An arginine at the base of a phosphate-binding loop marks this site on the target, a phosphotyrosine protein phosphatase I domain-containing protein. The binder is a 70-residue minibinder. All structures and binding effects described here are inferred by computation, not observed.

Target: MSGKTSVLFVCLGNICRSTMAEGTFRDLVKKEPAYQEKIGRIDSCGTGAYHVGDEPDDRTMSTLEANGITDYTHAARKFSPKDFDTFDYIFAMDKSNLSDLQRLQRQKPDSKAKVMLYGEYSGKGKAEVVTDPYYGGRDGFSKAYEQCMRFGKEFLKEIVDGEE

Starting binder: GSSVSKKQRKKNIAEAKKIVKELEEAEKKPNPDLKKIKKILKRGEKLLEKDPDLKFVKGDGQFLYRVLRD

Predicted complex (target, then binder):
């Protein structure tokens, strides 16, 4: 089979942090043929059903647009146990997201999906959580963007470039 | 900062707790009623408009704010 790596990003409601992560990651992969060769499905979801069907937060979208990412769309959805079968990496935005996903994974002991903080790929020697953008105002969304870009680059560097 | 009275703040915290309980109960059902959840979220939005500093209240205030924004 193709051997492609599929990636899922997860936050609480799937309208802010996980959509920032998905949007940035799709852009990184789109711009590099080597990444397109190795990366399969890219998606995001929420640990709760609070915003199912909604578009991403306007501030997430405006941050992506300000950085040249203008073709991203998404409808919020809740995490499903089937996601453990579909995705090779399931990235939590923060420790609360991680705890929820780990609890759910214990119900599928044959699952091969790697559940971890996205910020384990911090590039700085210590894991990070994606900054809650609200408490930083507009700067909070820019900081989350910077983190998601950095984590995505470090992850791709390890799984694509590091294989060489 | 908010200018709401101490008495009104106490009532708003109680309402936030009620809203969060209703959200959690509705969300945990196997097939959550999305229309019901949106109605409860709208009550939460209106509460935070009246008392914006609830977003700094530990527990249900912070959770209500997070669920509306994340």
């Amino acid at each position: 089979m193709s051997g492609k790596t599929s990636v899922l990003f997860v936050c609480l409601g799937n309208i802010c942090r996980s959509t920032m992560a998905e949007g940035t990651f799709r852009d990184l992969v789109k711009k590099e043929p080597a990444y397109q060769e190795k990366i399969g499905r890219i998606d995001s979801c929420g640990t709760g059903a609070y915003h199912v069907g909604d578009e991403p937060d306007d501030r997430t979208m405006s941050t992506l647009e300000a950085n040249g990412i203008t073709d991203y769309t998404h409808a919020a959805r809740k995490f499903s146990p089937k996601d453990f079968d579909t995705f090779d990496y399931i990235f939590a935005m923060d420790k609360s997201n991680l705890s929820d996903l780990q609890r759910l994974q214990r119900q599928k002991p044959d699952s091969k999906a790697k559940v971890m903080l996205y910020g384990e790929y911090s590039g700085k020697g210590k894991a990070e959580v994606v900054t809650d953008p609200y408490y930083g105002g507009r700067d909070g969304f820019s900081k989350a963007y910077e983190q998601c870009m950095r984590f995505g680059k470090e992850f791709l560097k390890e799984i694509v470039d590091g294989e060489e | 900062g908010s200018s709401v009275s101490k008495k009104q703040r106490k009532k708003n915290i109680a309402e936030a707790k009620k809203i969060v309980k209703e959200l959690e109960e509705a969300e945990k059902k196997p097939n959550p009623d999305l229309k019901k959840i949106k109605k409860i979220l709208k009550r939460g939005e209106k509460l935070l408009e009246k008392d914006p500093d609830l977003k700094f209240v530990k527990g249900d205030g912070q959770f209500l704010y997070r669920v509306l924004r994340d």

The arginine is target R17, and the binder's last residue, D70, pairs with it. Each variant edits the binder and is compared with the reference, the best design so far, which is initially the starting binder.

## Variant 1

Problem: Binder I37 in helix 2 packs against target Y50, and L68 in helix 4 grazes target I15 and H51. What does I37E/L68Y do?

Solution: It comes out far behind in the prediction, with no reliable binding mode. Burying a charge against the aromatic ring may be costly, though the bulkier tyrosine could also contribute.

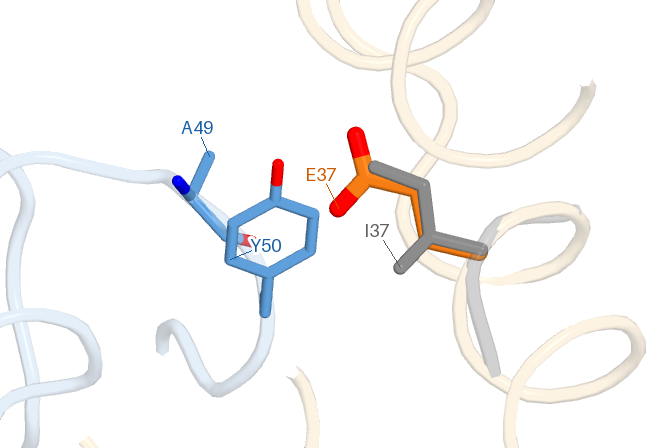
I37E overlaid on the reference pose near target A49 and Y50, with the old side chain gray, the new one orange and target residues blue. These views use one predicted model apiece and draw its polar contacts as dashes; a bond that most other predictions lack is treated as absent in the text.

## Variant 2

Problem: Binder E27 in helix 1 touches target G48, A49 and Y50 and forms a salt bridge with K78. Binder V67 lies against target L12 and Y50. How does E27D/V67W fare?

Solution: The calculation strongly disfavors it and finds no dependable pose. Tryptophan may be too large for the valine's space, but neither edit is isolated.

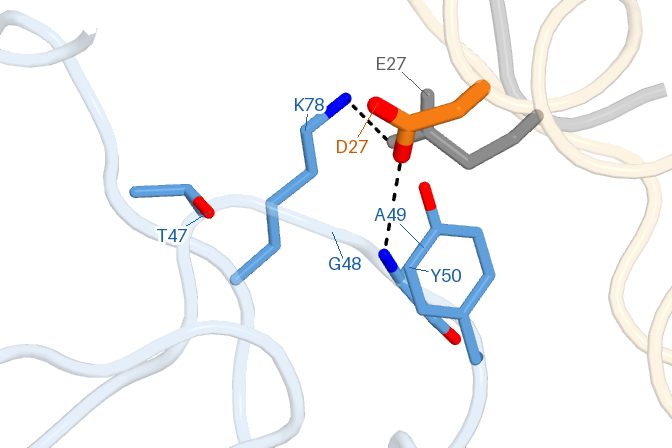
E27D beside target G48, A49, Y50 and K78.

## Variant 3

Problem: Binder K38 in helix 2 pairs with target D54, while L68 makes only light contact. What follows from K38M/L68E?

Solution: This is a poorer predicted binder, with uncertain placement. Methionine cannot keep the salt bridge, and glutamate may suit the leucine's surroundings badly.

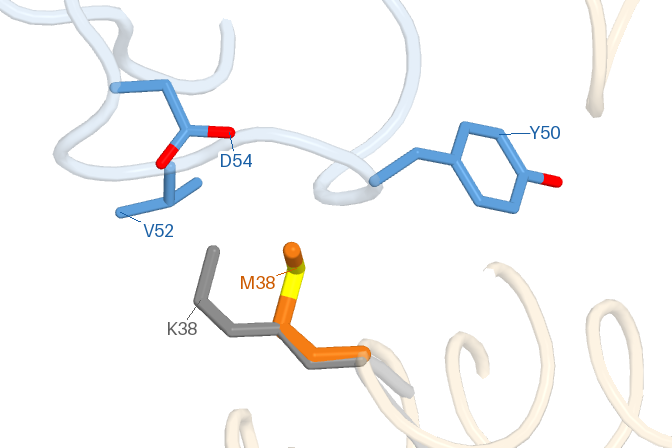
K38M overlaid on the reference pose near target Y50, V52 and D54.

## Variant 4

Problem: Binder L23 in helix 1 rests on target Y50. Binder R66 touches target L12 and pairs with D94, but sits near the like-charged R17. What about L23E/R66K?

Solution: It falls far behind in the prediction and has no convincing pose. Lysine preserves the charge, so putting an acid against target Y50 is the likelier problem.

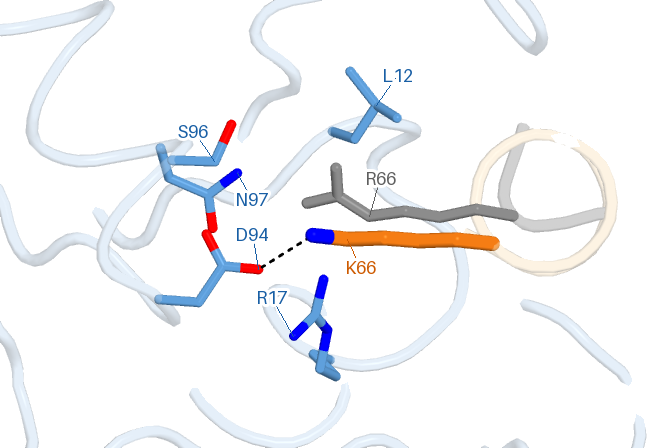
R66K near target L12, R17 and D94.

## Variant 5

Problem: What happens when R66N alone replaces the arginine that contacts target L12 and D94?

Solution: The prediction is about level, and the reference stays. Asparagine only brushes target L12 and D132. Losing the salt bridge may be offset by removing the repulsion from target R17.

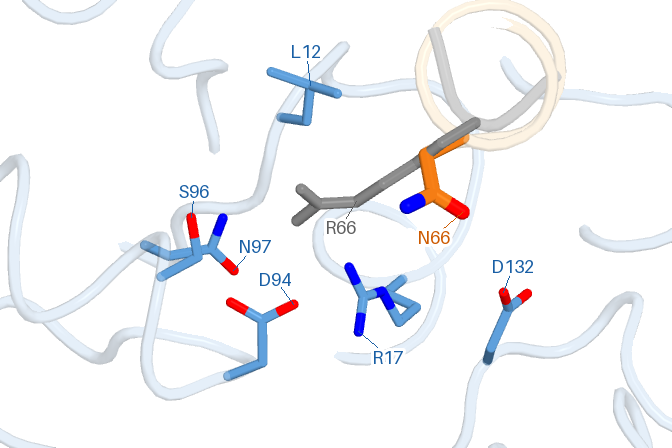
R66N near target L12, R17, D94 and D132.

## Variant 6

Problem: Binder Y65 in helix 4 packs against target Y134. What does Y65L change?

Solution: The calculation has no real preference, so the edit is not kept. Leucine makes the same contact, suggesting that an aromatic ring is unnecessary.

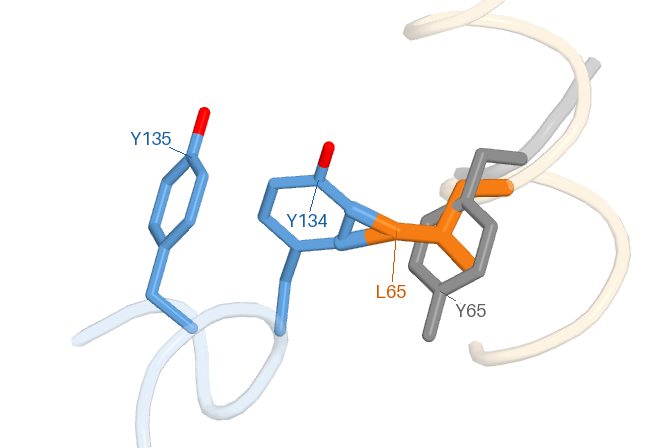
Y65L beside target Y134 and Y135.

## Variant 7

Problem: Binder E27 pairs with target K78 and hydrogen-bonds to the A49 backbone, while L34 in helix 2 touches target V52. How does E27D/L34Q compare?

Solution: It comes out ahead in the prediction and becomes the reference. D27 keeps both polar links and adds a backbone hydrogen bond with target K78. Q34 still touches target V52, and its amide reaches the A49 backbone; binder P32 now also meets A49. The added hydrogen bonds may explain the gain, though the credit cannot be divided. Since D27 is tolerated here, V67W probably caused the loss in variant 2.

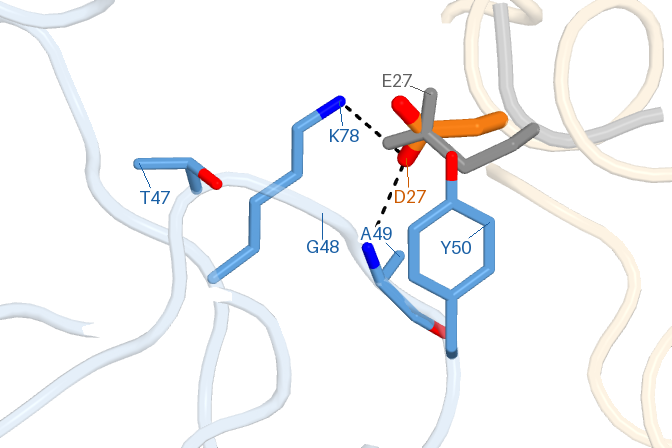
E27D with target G48, A49, Y50 and K78.

## Variant 8

Problem: Binder Q34 bonds to the target A49 backbone, and Q62 in helix 4 grazes target Y135. What is the effect of Q34E/Q62E?

Solution: The result is a much poorer predicted binder without a trustworthy pose. Glutamate cannot donate a hydrogen bond as glutamine does, and added negative charge may be unwelcome near the target's aspartates.

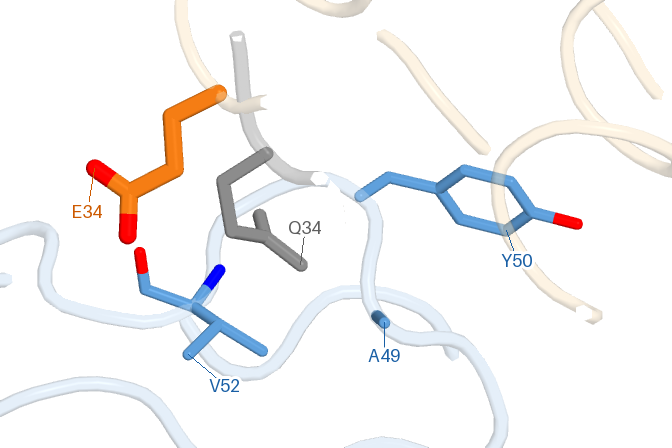
Q34E near target A49, Y50 and V52.

## Variant 9

Problem: In the present reference, binder Y65 touches both target Y134 and Y135. How does Y65L fare in this setting?

Solution: It is roughly tied in the prediction and is not adopted. Leucine reaches both rings, apparently supplying equivalent hydrophobic contact.

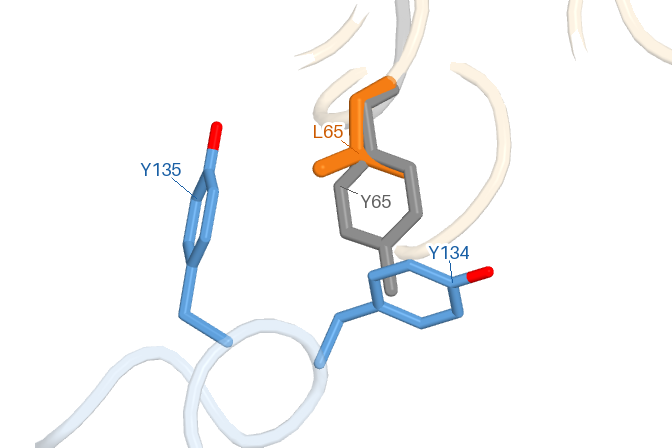
Y65L against target Y134 and Y135.

## Variant 10

Problem: Binder F56 in helix 3 now only skims target Y135. What does F56N do?

Solution: The calculation favors it, making it the new reference. N56 has no lasting target contact, and binder R69 no longer sits near the like-charged target R59. That relief may help, but the contacts at position 56 do not explain the gain.

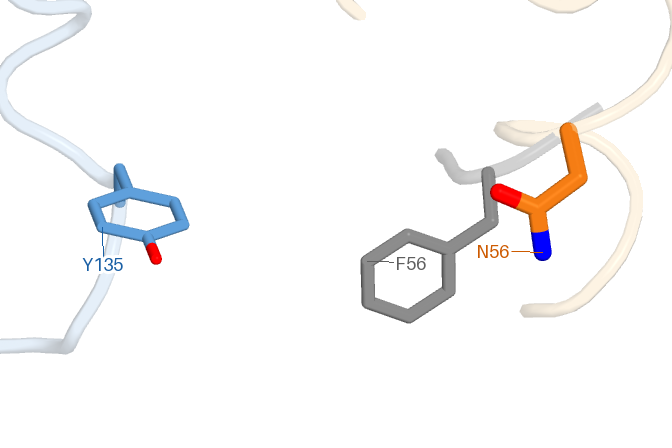
F56N near target Y135.

## Variant 11

Problem: Binder L23 packs against target Y50, and R69 in helix 4 against target Y134. What comes of L23A/R69D?

Solution: It is heavily disfavored by the calculation. Alanine scarcely reaches target Y50, while D69 pairs with target R59 but lies near the like-charged D57. Binder V67 loses its contact with target L12, and Q34 and D70 each lose a hydrogen bond. The new salt bridge seems unable to repay the lost packing.

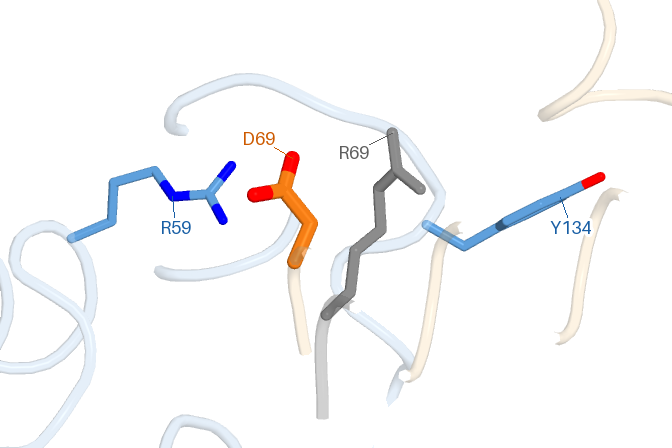
R69D with target R59 and Y134.

## Variant 12

Problem: Binder R66 pairs with target D94. Binder D70 pairs with target R17 and hydrogen-bonds to the backbone of the phosphate-binding loop. How does R66K/D70Q do?

Solution: It comes out behind in the prediction. K66 makes only faint contacts. Q70 keeps its backbone links and hydrogen-bonds to target R17 and D132, but has no salt bridge. Since position 66 tolerated asparagine, the lost acid is the likelier cause: a loop built for phosphate should prefer an anion.

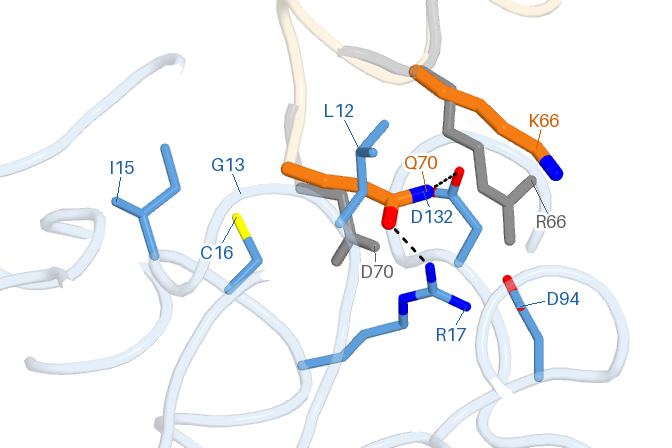
D70Q and R66K with target L12, G13, I15, R17, D94 and D132.

## Variant 13

Problem: Binder F63 in helix 4 packs against target L12 and Y50. What does F63L do?

Solution: It gives a poorer predicted binder. Leucine holds neither contact, binder Q34 and D70 each lose a hydrogen bond, and binder R69 again approaches target R59. Binder Q62 gains contact with target Y135, evidently too little to compensate. The larger ring seems necessary to span the gap.

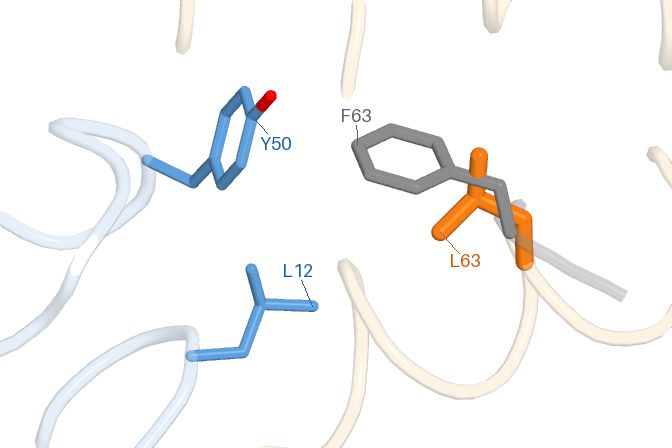
F63L near target L12 and Y50.

## Variant 14

Problem: Binder E24 in helix 1 brushes target Y50, and D27 pairs with target K78. What happens with E24Y/D27R?

Solution: The variant lands far behind in the prediction, with no settled pose. Arginine facing lysine would turn attraction into repulsion; the tyrosine's share is unknown.

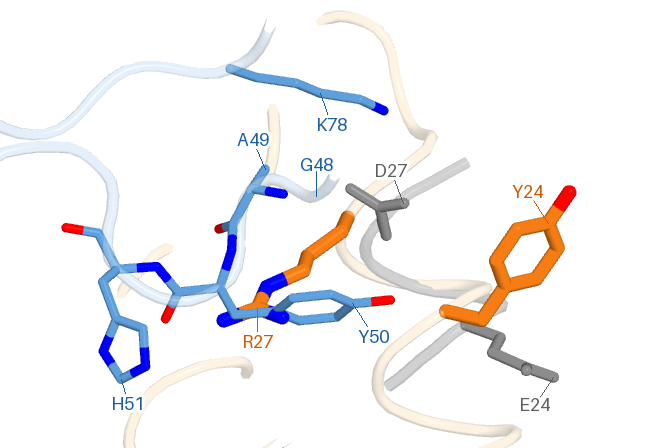
D27R and E24Y overlaid on the reference pose near target A49, Y50 and K78.

## Variant 15

Problem: Binder D27 bonds to target A49 and K78, and I37 rests on target Y50. What about D27P/I37V?

Solution: The calculation disfavors it by a wide margin and cannot place it reliably. Proline removes the charge and may distort helix 1, while valine offers less surface for packing.

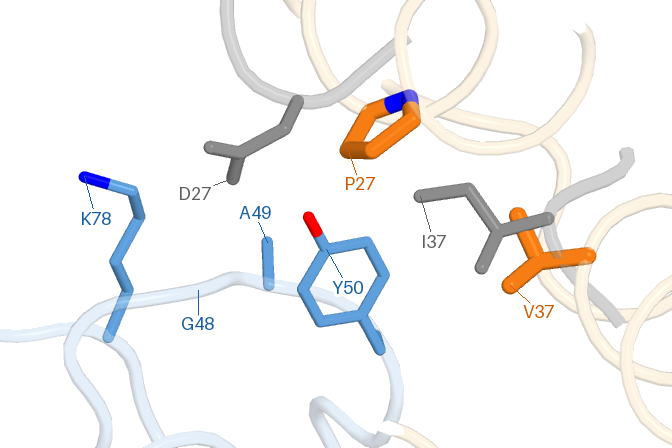
D27P and I37V near target G48, A49, Y50 and K78.

## Variant 16

Problem: Binder I37 touches target Y50, and D70 sits in the target loop against R17. How does I37M/D70N compare?

Solution: It is a poorer predicted binder. Methionine keeps target Y50 and adds A49, but N70 retains only a backbone hydrogen bond with target G13. Binder F63 also loses contact with target L12. As in variant 12, removing the acid is the likely cause.

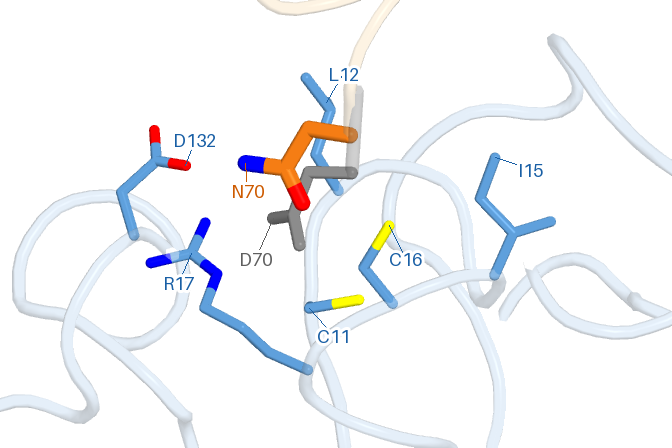
D70N with target C11, L12, I15, C16 and R17.

## Variant 17

Problem: Binder K38 pairs with target D54, and R69 lies against target Y134. What does K38N/R69F do?

Solution: It comes out well behind in the prediction, a large loss. F69 still packs against target Y134, but N38 loses the salt bridge and only grazes target Y50. Binder D27, Q34 and F63 also shed contacts. Together with variant 3, this suggests that the lysine matters, though neither variant isolates it.

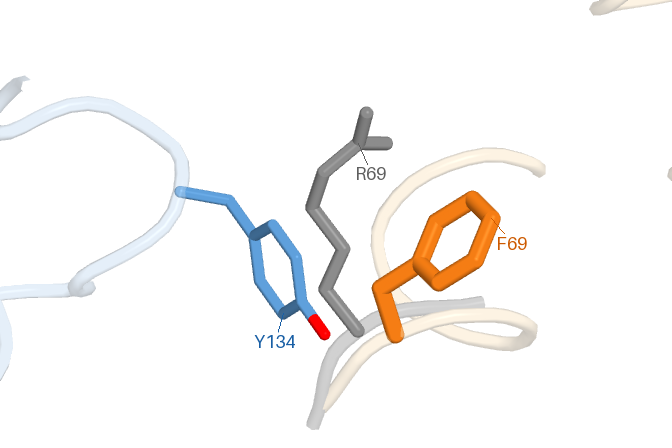
R69F beside target Y134.

## Variant 18

Problem: Binder Y65 now only brushes target D132 and Y134. Binder V67 touches target L12 and Y50 and makes a backbone hydrogen bond with H51. What is the effect of Y65L/V67A?

Solution: It is favored by the calculation and becomes the reference. L65 packs against target Y134 and Y135, while A67 gives up L12 but keeps Y50 and H51. Binder L41 now reaches target Y50, binder R66 trades target L12 for a salt bridge with D132, and the binder L68 backbone bonds to target H51. Y65L alone was neutral on earlier references, so alanine may be letting helix 4 settle closer, although V67A is never tested alone.

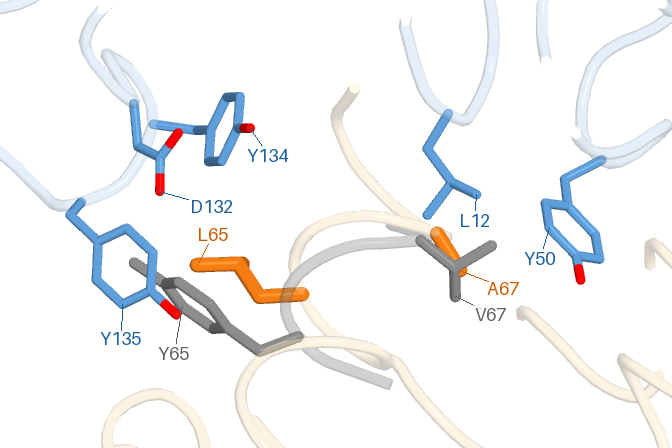
V67A and Y65L with target L12, Y50, D132, Y134 and Y135.

## What the target wants

The best design is variant 18, which carries E27D/L34Q/F56N/Y65L/V67A. It is a far better predicted binder than the start, and its interface is modelled with confidence.

Final binder: GSSVSKKQRKKNIAEAKKIVKELEEADKKPNPDQKKIKKILKRGEKLLEKDPDLKNVKGDGQFLLRALRD

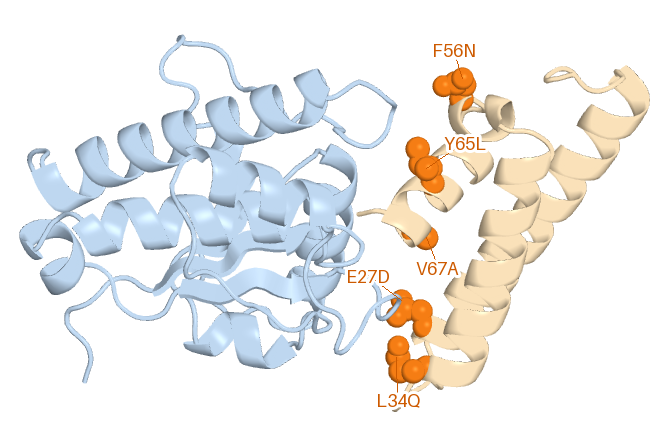
The final complex, with the target pale blue, the binder pale orange and side chains that differ from the start as orange spheres.

The predictions favor an acid at binder position 70, facing target R17 and the loop backbone. Around target Y50 they favor hydrophobic side chains: binder L23, I37, L41 and the aromatic F63, which also reaches target L12, together with a small residue at 67. At the rim, they favor an acid at binder 27 for target K78, a lysine at 38 for target D54, and a hydrogen-bond donor at 34 for the target A49 backbone.

Binder position 65 accepts leucine or tyrosine against target Y134 and Y135, position 66 tolerates losing its charge, and 56 does better as asparagine than as phenylalanine. The predictions argue against neutral amides at 70, acids against target Y50, bulk at 67, shrinking 23 or 63, and breaking the salt bridges at 27 and 38. Most of these warnings come from paired edits, so they remain inferences.